The target was a bacterial GAF domain-containing protein: MSFELQGSGTYEDVVLQAKALIEDEPELVPNMANLSALLNLTLKNINWVGFYTVQPDGNLLLGPFQGKPACIRIKAGRGVCGTALAEKKTLRVADVHAFPGHIACDSASRAEIVVPVMKDGKVYAVLDVDSPFEDRFTAEDEAFLTKIAALLAGKF

The starting binder was a nanobody of 122 residues: QVQLQESGGGLVQAGGSLRLSCAASGTDFTIISMGWYRQAPGKEREFVATIFSSGITFYADSVKGRFTISRDNAKNTVYLQMNSLKPEDTAVYYCAVLAYPKSDPGRVLAYWGQGTQVTVSS

Computed backbone of the complex, before any changes:
């Protein structure tokens, strides 16, 4: 896969690019790293995209990402990521500064979407995207990111 | 939109107890979680406890074993039973609700109450 072509086209095109990017690689870390990079090229007006993985204690640990350094550990139920994990639901937050329990790893972040990476009712990771613009993430963005998370879920 | 009304604050001696309540009203939304935050003078607002619609609860380490969060789904009301109160628990306590509009279930919004003062004297 050439990095020069990545992230162009419709969301449907990028889903096909993501599938091709990860289909022959069984290892989680390379797949999450490359998906983070692809999403960073695709999504406009974001400042962070990456994954947190669920640990044996039920909490989240920082995985591969693109953007500024981030919080390493997030307790289940805390922040947008911890809430998405606890509720097993995608959360699309218009303004993180108004979100109860928000963990401000980057003060420039305003909007956030977190999509659980789930298989058979169990969350293995969360896909997290931040934007410096309020209410940045739409239902169309959510549908796209859900498909990306589903591709990764197949590797667990 | 969601409107929140806190009650139950006041003045209590150290070692005493208080029960806070917060009623959520409004239509066309689904509540994900209800919780409590507090802010002491000169400090940032901090997490106290949260209860999710699933019944799962989370507590700040500083209140574990002393505070209990519960909810009454029929009244859309969350409660915080605060026992063994200490002077350092003195703060304005804010109710917080996460909810999404039924018309856009992915879009989560946060709603805050106006706060209720808790003062713990020595």
């Amino acid at each position: 896969m050439s990095f020069e072509l990545q992230g162009s086209g419709t969301y449907e095109d990028v889903v096909l690019q993501a599938k091709a990017l990860i289909e022959d690689e069984p290892e989680l870390v390379p797949n999450m790293a490359n998906l983070s990079a692809l999403l960073n090229l695709t999504l406009k007006n974001i400042n962070w995209v990456g994954f947190y993985t669920v640990q044996p204690d039920g909490n989240l640990l920082l995985g591969p990402f693109q953007g500024k350094p981030a919080c390493i550990r997030i307790k289940a139920g805390r922040g947008v990521c911890g809430t998405a994990l606890a509720e097993k639901k995608t959360l699309r937050v218009a303004d993180v500064h108004a979100f109860p329990g928000h963990i401000a790893c980057d003060s420039a972040s305003r909007a956030e979407i977190v999509v659980p990476v789930m298989k058979d009712g169990k969350v293995y990771a969360v896909l997290d995207v931040d934007s410096p613009f309020e209410d940045r993430f739409t239902a169309e963005d959510e549908a796209f990111l859900t498909k990306i998370a589903a591709l990764l879920a197949g590797k667990f | 939109q969601v409107q929140l009304q806190e009650s139950g604050g006041g003045l209590v001696q150290a070692g005493g107890s208080l029960r806070l309540s917060c009623a959520a009203s409004g239509t066309d939304f689904t509540i994900i979680s209800m919780g409590w935050y507090r802010q002491a003078p000169g400090k940032e607002r901090e997490f106290v406890a949260t209860i999710f619609s699933s019944g799962i609860t989370f507590y700040a380490d500083s209140v574990k074993g002393r505070f209990t969060i519960s909810r009454d789904n029929a009244k859309n009301t969350v409660y915080l039973q605060m026992n063994s109160l200490k002077p350092e628990d003195t703060a304005v306590y804010y109710c917080a609700v996460l909810a999404y509009p039924k018309s856009d279930p992915g879009r989560v919004l946060a709603y805050w109450g106006q706060g209720t003062q808790v003062t713990v004297s020595s």

Residues are numbered sequentially along each chain, not by an antibody convention. All structures and binding outcomes described here were computed, with no experimental measurement behind them.

The site spanned a helix, a strand and neighbouring loops of the target. The binder's second complementarity-determining region (CDR2) lay against target Ala76 and Gly77 and the helical residues Thr83, Ala86 and Glu87. Its CDR3 ran along the target strand at Leu91 and Arg92, while CDR3 and framework side chains together surrounded Pro100 in a target loop. Each mutant was made from, and compared with, the best design so far, called the baseline.

Introduced together into the binder, tyrosine 100 to phenylalanine, proline 101 to alanine and arginine 107 to tyrosine gave an improved predicted affinity. All lay in CDR3. Binder Tyr100 had only grazed target Lys89, whereas Phe100 packed against Lys89 and Leu91. Position 101 made no lasting contact in either form. Binder Arg107 had formed a salt bridge with target Asp135; Tyr107 hydrogen-bonded to that residue and also rested on Arg92 and Ala94. Nearby, binder Val108 gained packing against target Arg92, Val93 and Phe99, although framework Tyr37 and Trp112 lost hydrogen bonds to the target backbone at Pro100 and Ala98, respectively. Closer packing along the strand probably outweighed those losses, but no single substitution could be credited. This mutant became the baseline.

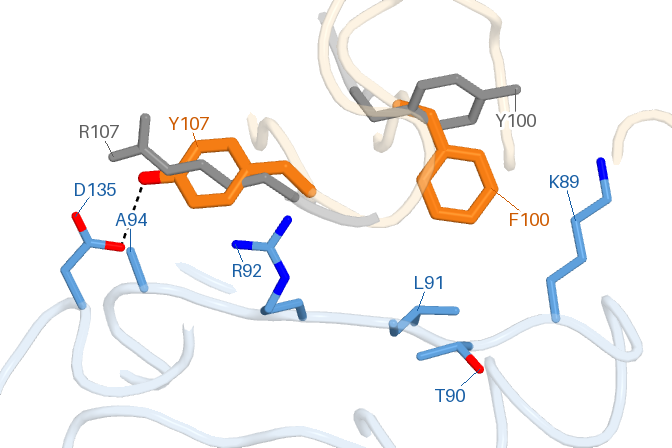
Arginine 107 to tyrosine and tyrosine 100 to phenylalanine, with old side chains in gray, new ones in orange, and target residues including Lys89, Leu91, Arg92 and Asp135 in blue. Here and below, any dashes link polar atoms that lie close in one sampled model; the description keeps to bonds found in a majority of the models.

The predicted outcome of phenylalanine 58 to tryptophan was a greatly destabilized complex. In CDR2, Phe58 had lain against target Ala76, Gly77 and Ala86. The mutant could not be placed reliably on the target, so its contacts were unknown. The larger indole ring may have been hard to accommodate so close to the target backbone. The baseline was kept.

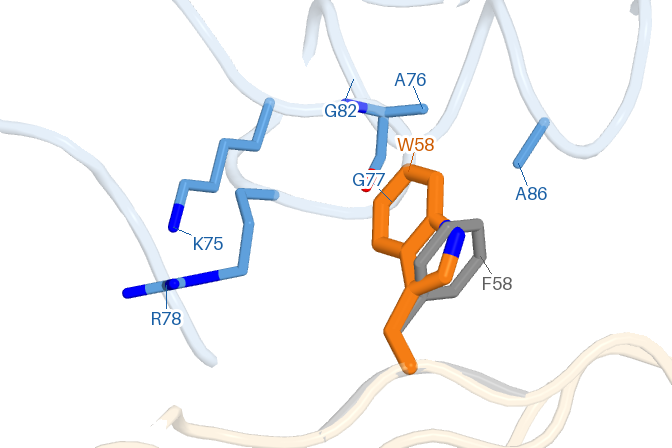
Phenylalanine 58 to tryptophan, laid onto the baseline pose near target Ala76, Gly77, Arg78 and Ala86.

Carrying phenylalanine 58 to threonine, the binder formed a modelled interaction that roughly matched that of the baseline. The small, polar Thr58 merely brushed target Ala76 and Gly77 and no longer reached Ala86. That so much packing could be given up suggested that the ring contributed little overall. With no clear gain, Phe58 stayed.

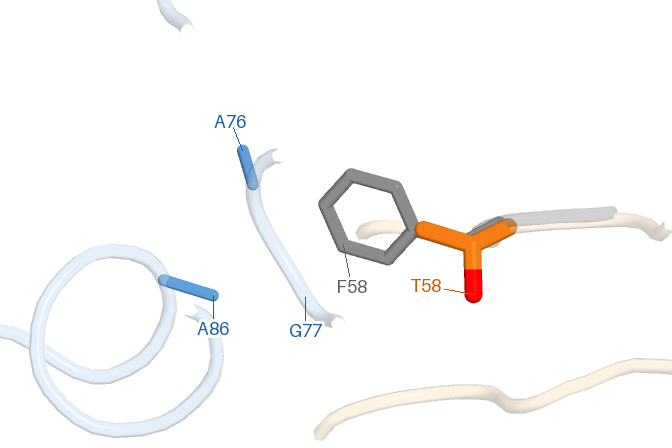
Phenylalanine 58 to threonine, beside target Ala76, Gly77 and Ala86.

Where phenylalanine 52 to serine, aspartate 104 to phenylalanine and glycine 106 to aspartate were made together, predicted affinity fell steeply. In the baseline, Phe52 of CDR2 covered target Gly77, Thr83, Ala86 and Glu87. Binder Asp104 formed a salt bridge with target Arg92, though close to the like charge of Glu142, and binder Gly106 shared a backbone hydrogen bond with the same arginine. No dependable pose emerged for the mutant. Lost aromatic packing and a lost charge pair were both plausible causes, but the effects could not be separated, and all were discarded.

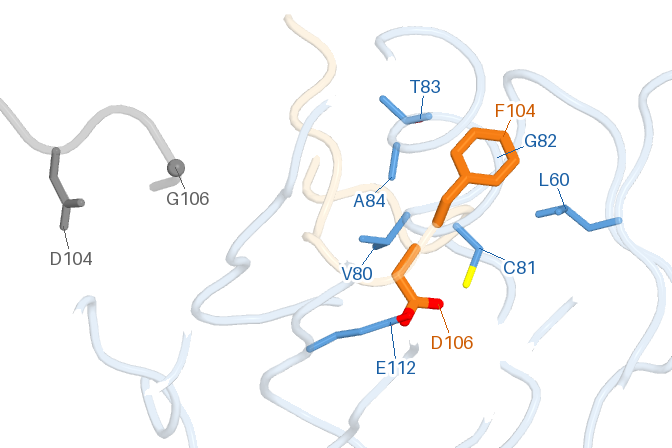
Aspartate 104 to phenylalanine and glycine 106 to aspartate, laid onto the baseline pose, with target Val80, Cys81, Thr83 and Glu112 among the residues drawn.

Bearing the glycine 106 to phenylalanine substitution, the binder was predicted to bind far less strongly. Gly106 had met target Arg92 through its backbone, and the substitution added a bulky, wholly nonpolar side chain at that point. The resulting model was too uncertain for contacts to explain the loss, although the ring may have suited its polar surroundings poorly. The baseline stood.

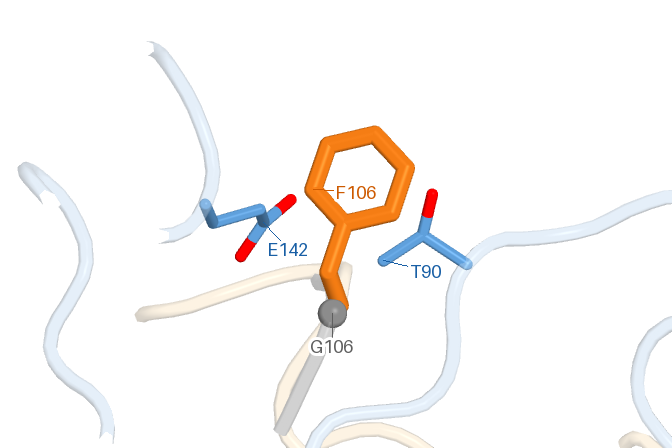
Glycine 106 to phenylalanine, with target Thr90 and Glu142.

What leucine 98 to arginine did to the binder was to lower its computed affinity sharply. Leu98 of CDR3 had packed against target Phe99 and Pro100. Arg98 still touched both, and added hydrogen bonds to target Thr83 and the backbone of Pro100. A charged group must shed water to enter a largely nonpolar site, and the new bonds probably failed to repay that cost. Leucine was retained.

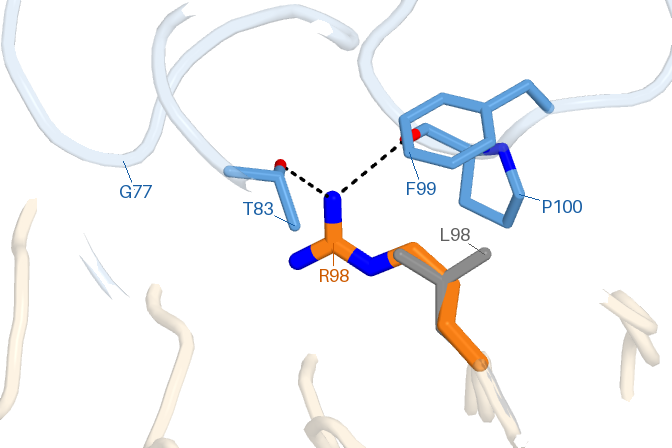
Leucine 98 to arginine, among target Gly77, Thr83, Phe99 and Pro100.

Introduced into the binder, tyrosine 107 to valine compromised the predicted affinity. Tyr107 had lain on target Arg92 and Ala94 and hydrogen-bonded to Asp135, but the short valine scarcely reached Arg92. Its binder neighbour Val108 also lost packing against target Arg92, Val93 and Phe99, which suggested that the tyrosine helped to seat this stretch of CDR3. The mutant was set aside.

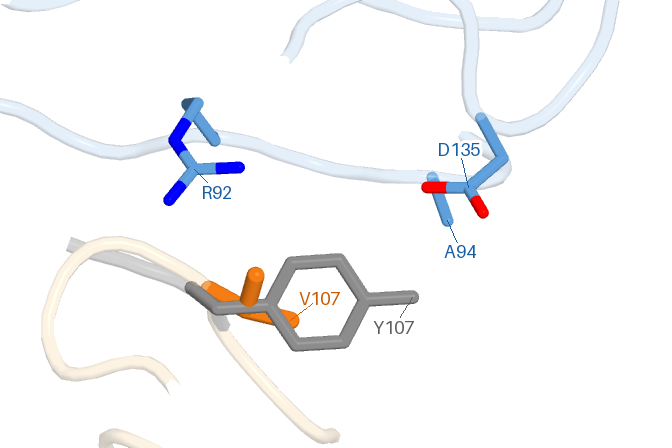
Tyrosine 107 to valine, beside target Arg92, Ala94 and Asp135.

The computed outcome of glycine 106 to histidine was a more stable complex. His106 preserved the backbone hydrogen bond with target Arg92, while its side chain packed against Thr90 and Glu142 and hydrogen-bonded to Glu142. There was evidently room for a ring here. The contrast with phenylalanine was probably one of polarity, since an imidazole can donate a hydrogen bond to a carboxylate and a phenyl ring has no comparable donor. This mutant became the baseline.

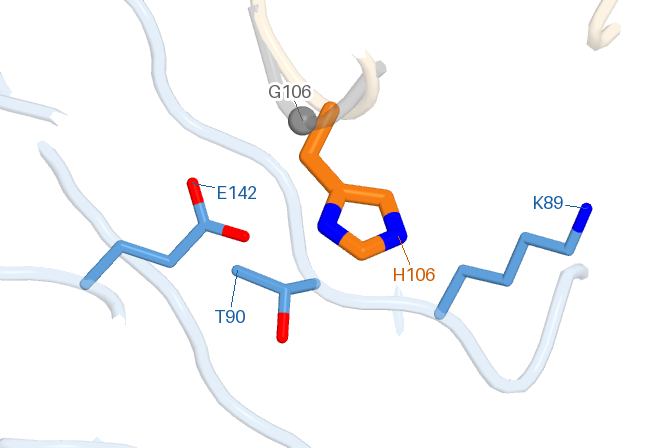
Glycine 106 to histidine, with target Lys89, Thr90 and Glu142.

Carrying aspartate 104 to proline, histidine 106 to glycine and tyrosine 107 to arginine, the binder formed a predicted interaction far weaker than that of the baseline. The substitutions removed the side chains that had paired with target Arg92, engaged Thr90 and Glu142, and covered Arg92 and Ala94. Proline may also have constrained the loop. With no trustworthy pose, and with the changes made together, the loss could not be apportioned. None was carried forward.

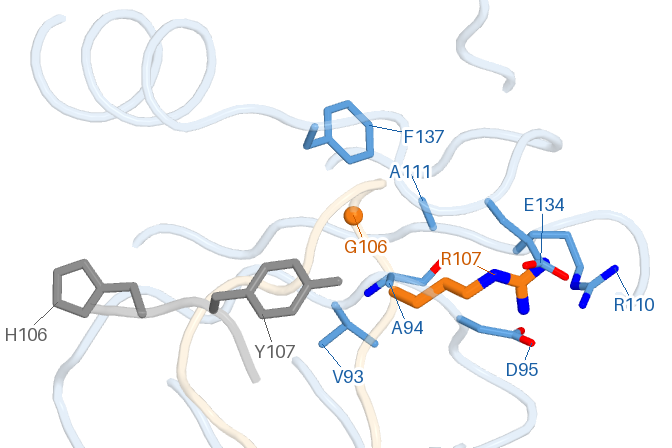
Histidine 106 to glycine and tyrosine 107 to arginine, laid onto the baseline pose, with target residues including Val93, Ala94, Asp95 and Glu134.

Where serine 53 to lysine, leucine 98 to isoleucine and tyrosine 107 to tryptophan were combined, modelled affinity dropped a long way. Binder Ser53 had been in only marginal contact with target Glu87, whereas Leu98 and Tyr107 were well seated against the target's Pro100 loop and Arg92, respectively. The mutant had no well-defined binding mode. Altered branching at position 98 or extra bulk at 107 might have disturbed the fit, but the lysine could not be excluded as a cause. The baseline was unchanged.

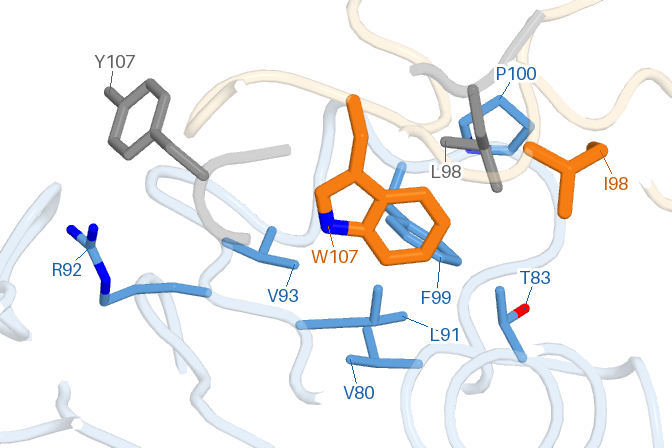
Tyrosine 107 to tryptophan and leucine 98 to isoleucine, laid onto the baseline pose near target Leu91, Arg92, Phe99 and Pro100.

Bearing phenylalanine 58 to isoleucine, the binder was expected to bind with about the same strength. Ile58 kept the contact with target Gly77 and exchanged those with Ala76 and Ala86 for one with Arg78. Taken with the threonine and tryptophan mutants, this implied a position that tolerated smaller side chains but not a larger one. Phe58 again remained.

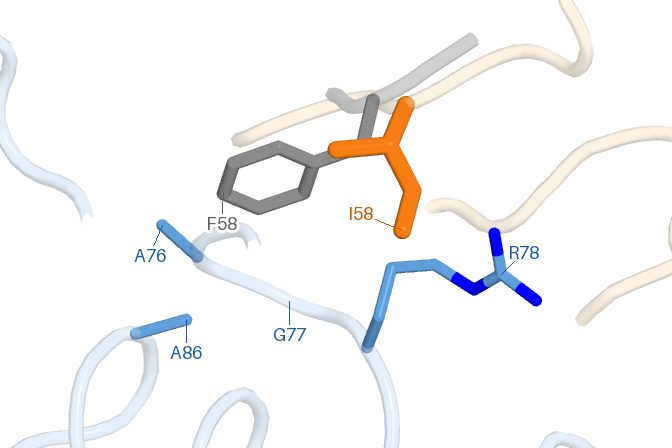
Phenylalanine 58 to isoleucine, beside target Ala76, Gly77, Arg78 and Ala86.

The effect of valine 108 to tyrosine was to lower predicted affinity greatly. Binder Val108 had nestled among target Leu91, Arg92, Val93 and Phe99, with its backbone hydrogen-bonded to that of Arg92. The mutant could not be positioned with confidence. A likely reading was that a recess fitted to valine could not hold a long aromatic side chain with a polar tip. Valine was kept.

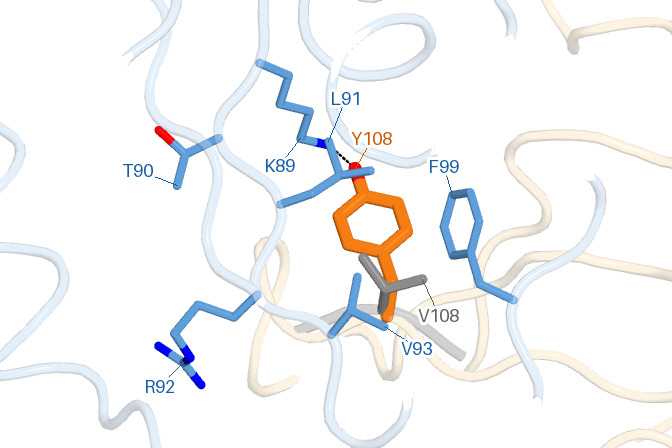
Valine 108 to tyrosine, among target Leu91, Arg92, Val93 and Phe99.

Introduced together, phenylalanine 58 to isoleucine, phenylalanine 100 to isoleucine and tyrosine 107 to arginine gave a severely compromised computed affinity. Binder Ile58 touched only target Gly77, and Ile100 lost the ring's hold on target Lys89 and Leu91. Arg107 formed a salt bridge with target Asp135 but lacked the tyrosine's packing. Binder Val108 lost packing against target Arg92 and Phe99, although Trp112 regained its hydrogen bond to the backbone of target Ala98. Because Ile58 alone had been about neutral, suspicion fell on the CDR3 substitutions. The mutant was not adopted.

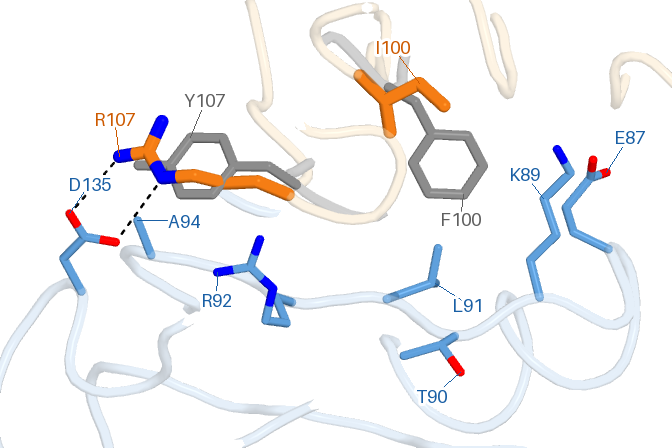
Tyrosine 107 to arginine and phenylalanine 100 to isoleucine, with target Lys89, Leu91, Arg92, Ala94 and Asp135.

The predicted outcome of tyrosine 107 to arginine alone was a much less stable complex. A salt bridge with target Asp135 replaced the tyrosine's hydrogen bond and its packing against Arg92 and Ala94, and binder Val108 no longer packed against Arg92. An exposed salt bridge competes with water, and here it appeared to be worth less than the aromatic contact. This isolated the value of Tyr107, which stayed in the baseline.

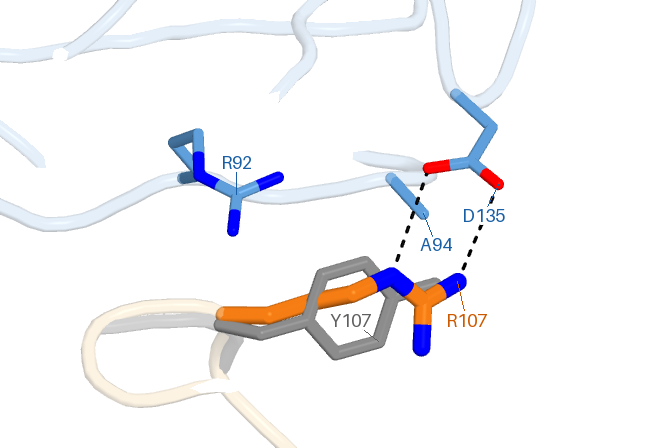
Tyrosine 107 to arginine, beside target Arg92, Ala94 and Asp135.

Carrying alanine 110 to leucine, the binder formed a weaker modelled interaction than the baseline did. Ala110 of CDR3 had touched only target Pro100, and leucine extended the contact to Ala98 and Phe99. However, binder Tyr107 lost its packing against target Ala94, as did Val108 against target Phe99. The larger side chain seemed to gain its contacts by unseating its neighbours, and alanine was retained.

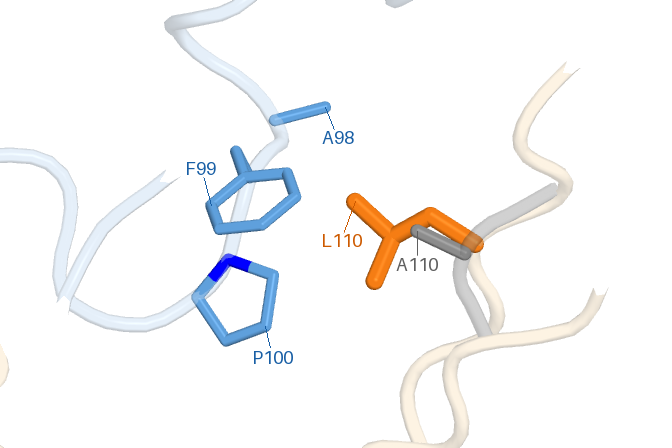
Alanine 110 to leucine, with target Ala98, Phe99 and Pro100.

Where phenylalanine 100 to lysine was made, the binder's predicted affinity fell markedly. Phe100 had rested against target Lys89 and Leu91, and no reliable arrangement was found for the mutant. Lysine presumably gave up nonpolar packing while bringing a positive charge near that of target Lys89. The substitution was dropped.

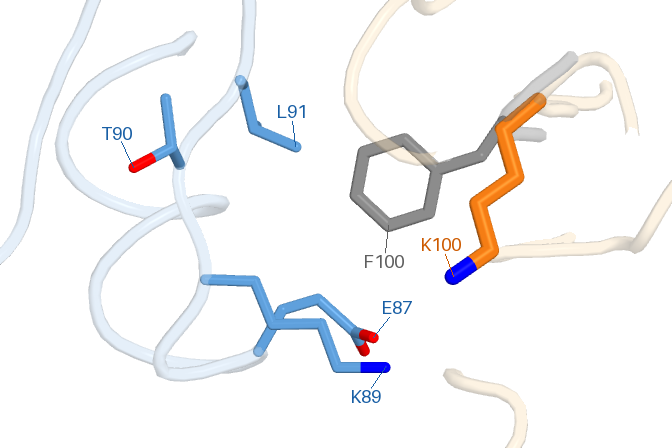
Phenylalanine 100 to lysine, near target Glu87, Lys89, Thr90 and Leu91.

The best design overall combined tyrosine 100 to phenylalanine, proline 101 to alanine, glycine 106 to histidine and arginine 107 to tyrosine. Its interface was modelled with confidence, and its predicted binding was far better than that of the starting nanobody.

Its sequence was: QVQLQESGGGLVQAGGSLRLSCAASGTDFTIISMGWYRQAPGKEREFVATIFSSGITFYADSVKGRFTISRDNAKNTVYLQMNSLKPEDTAVYYCAVLAFAKSDPHYVLAYWGQGTQVTVSS

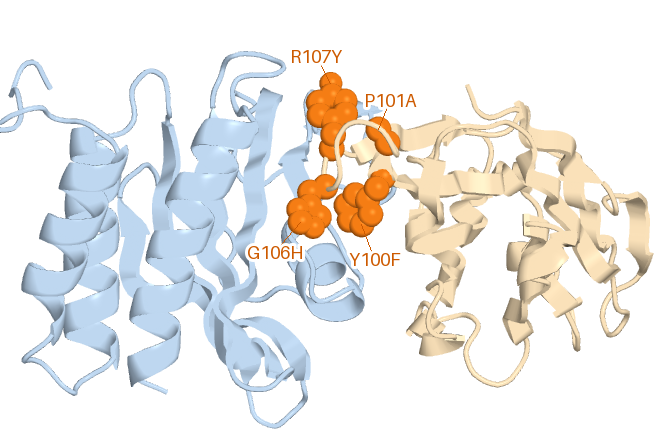
The whole final complex, with the target in pale blue, the binder in pale orange and the side chains that differ from the start as orange spheres.

For this target, the predictions favored a CDR3 fitted closely along the strand from Leu91 to Val93 and secured by backbone hydrogen bonds to Arg92. The best-supported binder choices were a hydrogen-bonding histidine at 106 facing target Glu142, a tyrosine at 107 covering target Arg92 and Ala94 while reaching Asp135, and a compact valine at 108. Against target Phe99 and Pro100, they favored a nonpolar leucine at 98 and a small alanine at 110, with framework Tyr37 and Trp112 also enclosing the proline. Phenylalanine at binder position 100 suited target Lys89 and Leu91. Binder Phe52 on the helix and Asp104 opposite target Arg92 also formed part of the interface, although neither was tested alone, and position 58 accepted phenylalanine, isoleucine or threonine about equally.

The predictions disfavored positive charge at binder positions 98, 100 and 107, added bulk at 58, 108 and 110, a short valine at 107 and a purely nonpolar ring at 106. New contacts were favored when they suited the local chemistry and left the neighbouring CDR3 packing intact.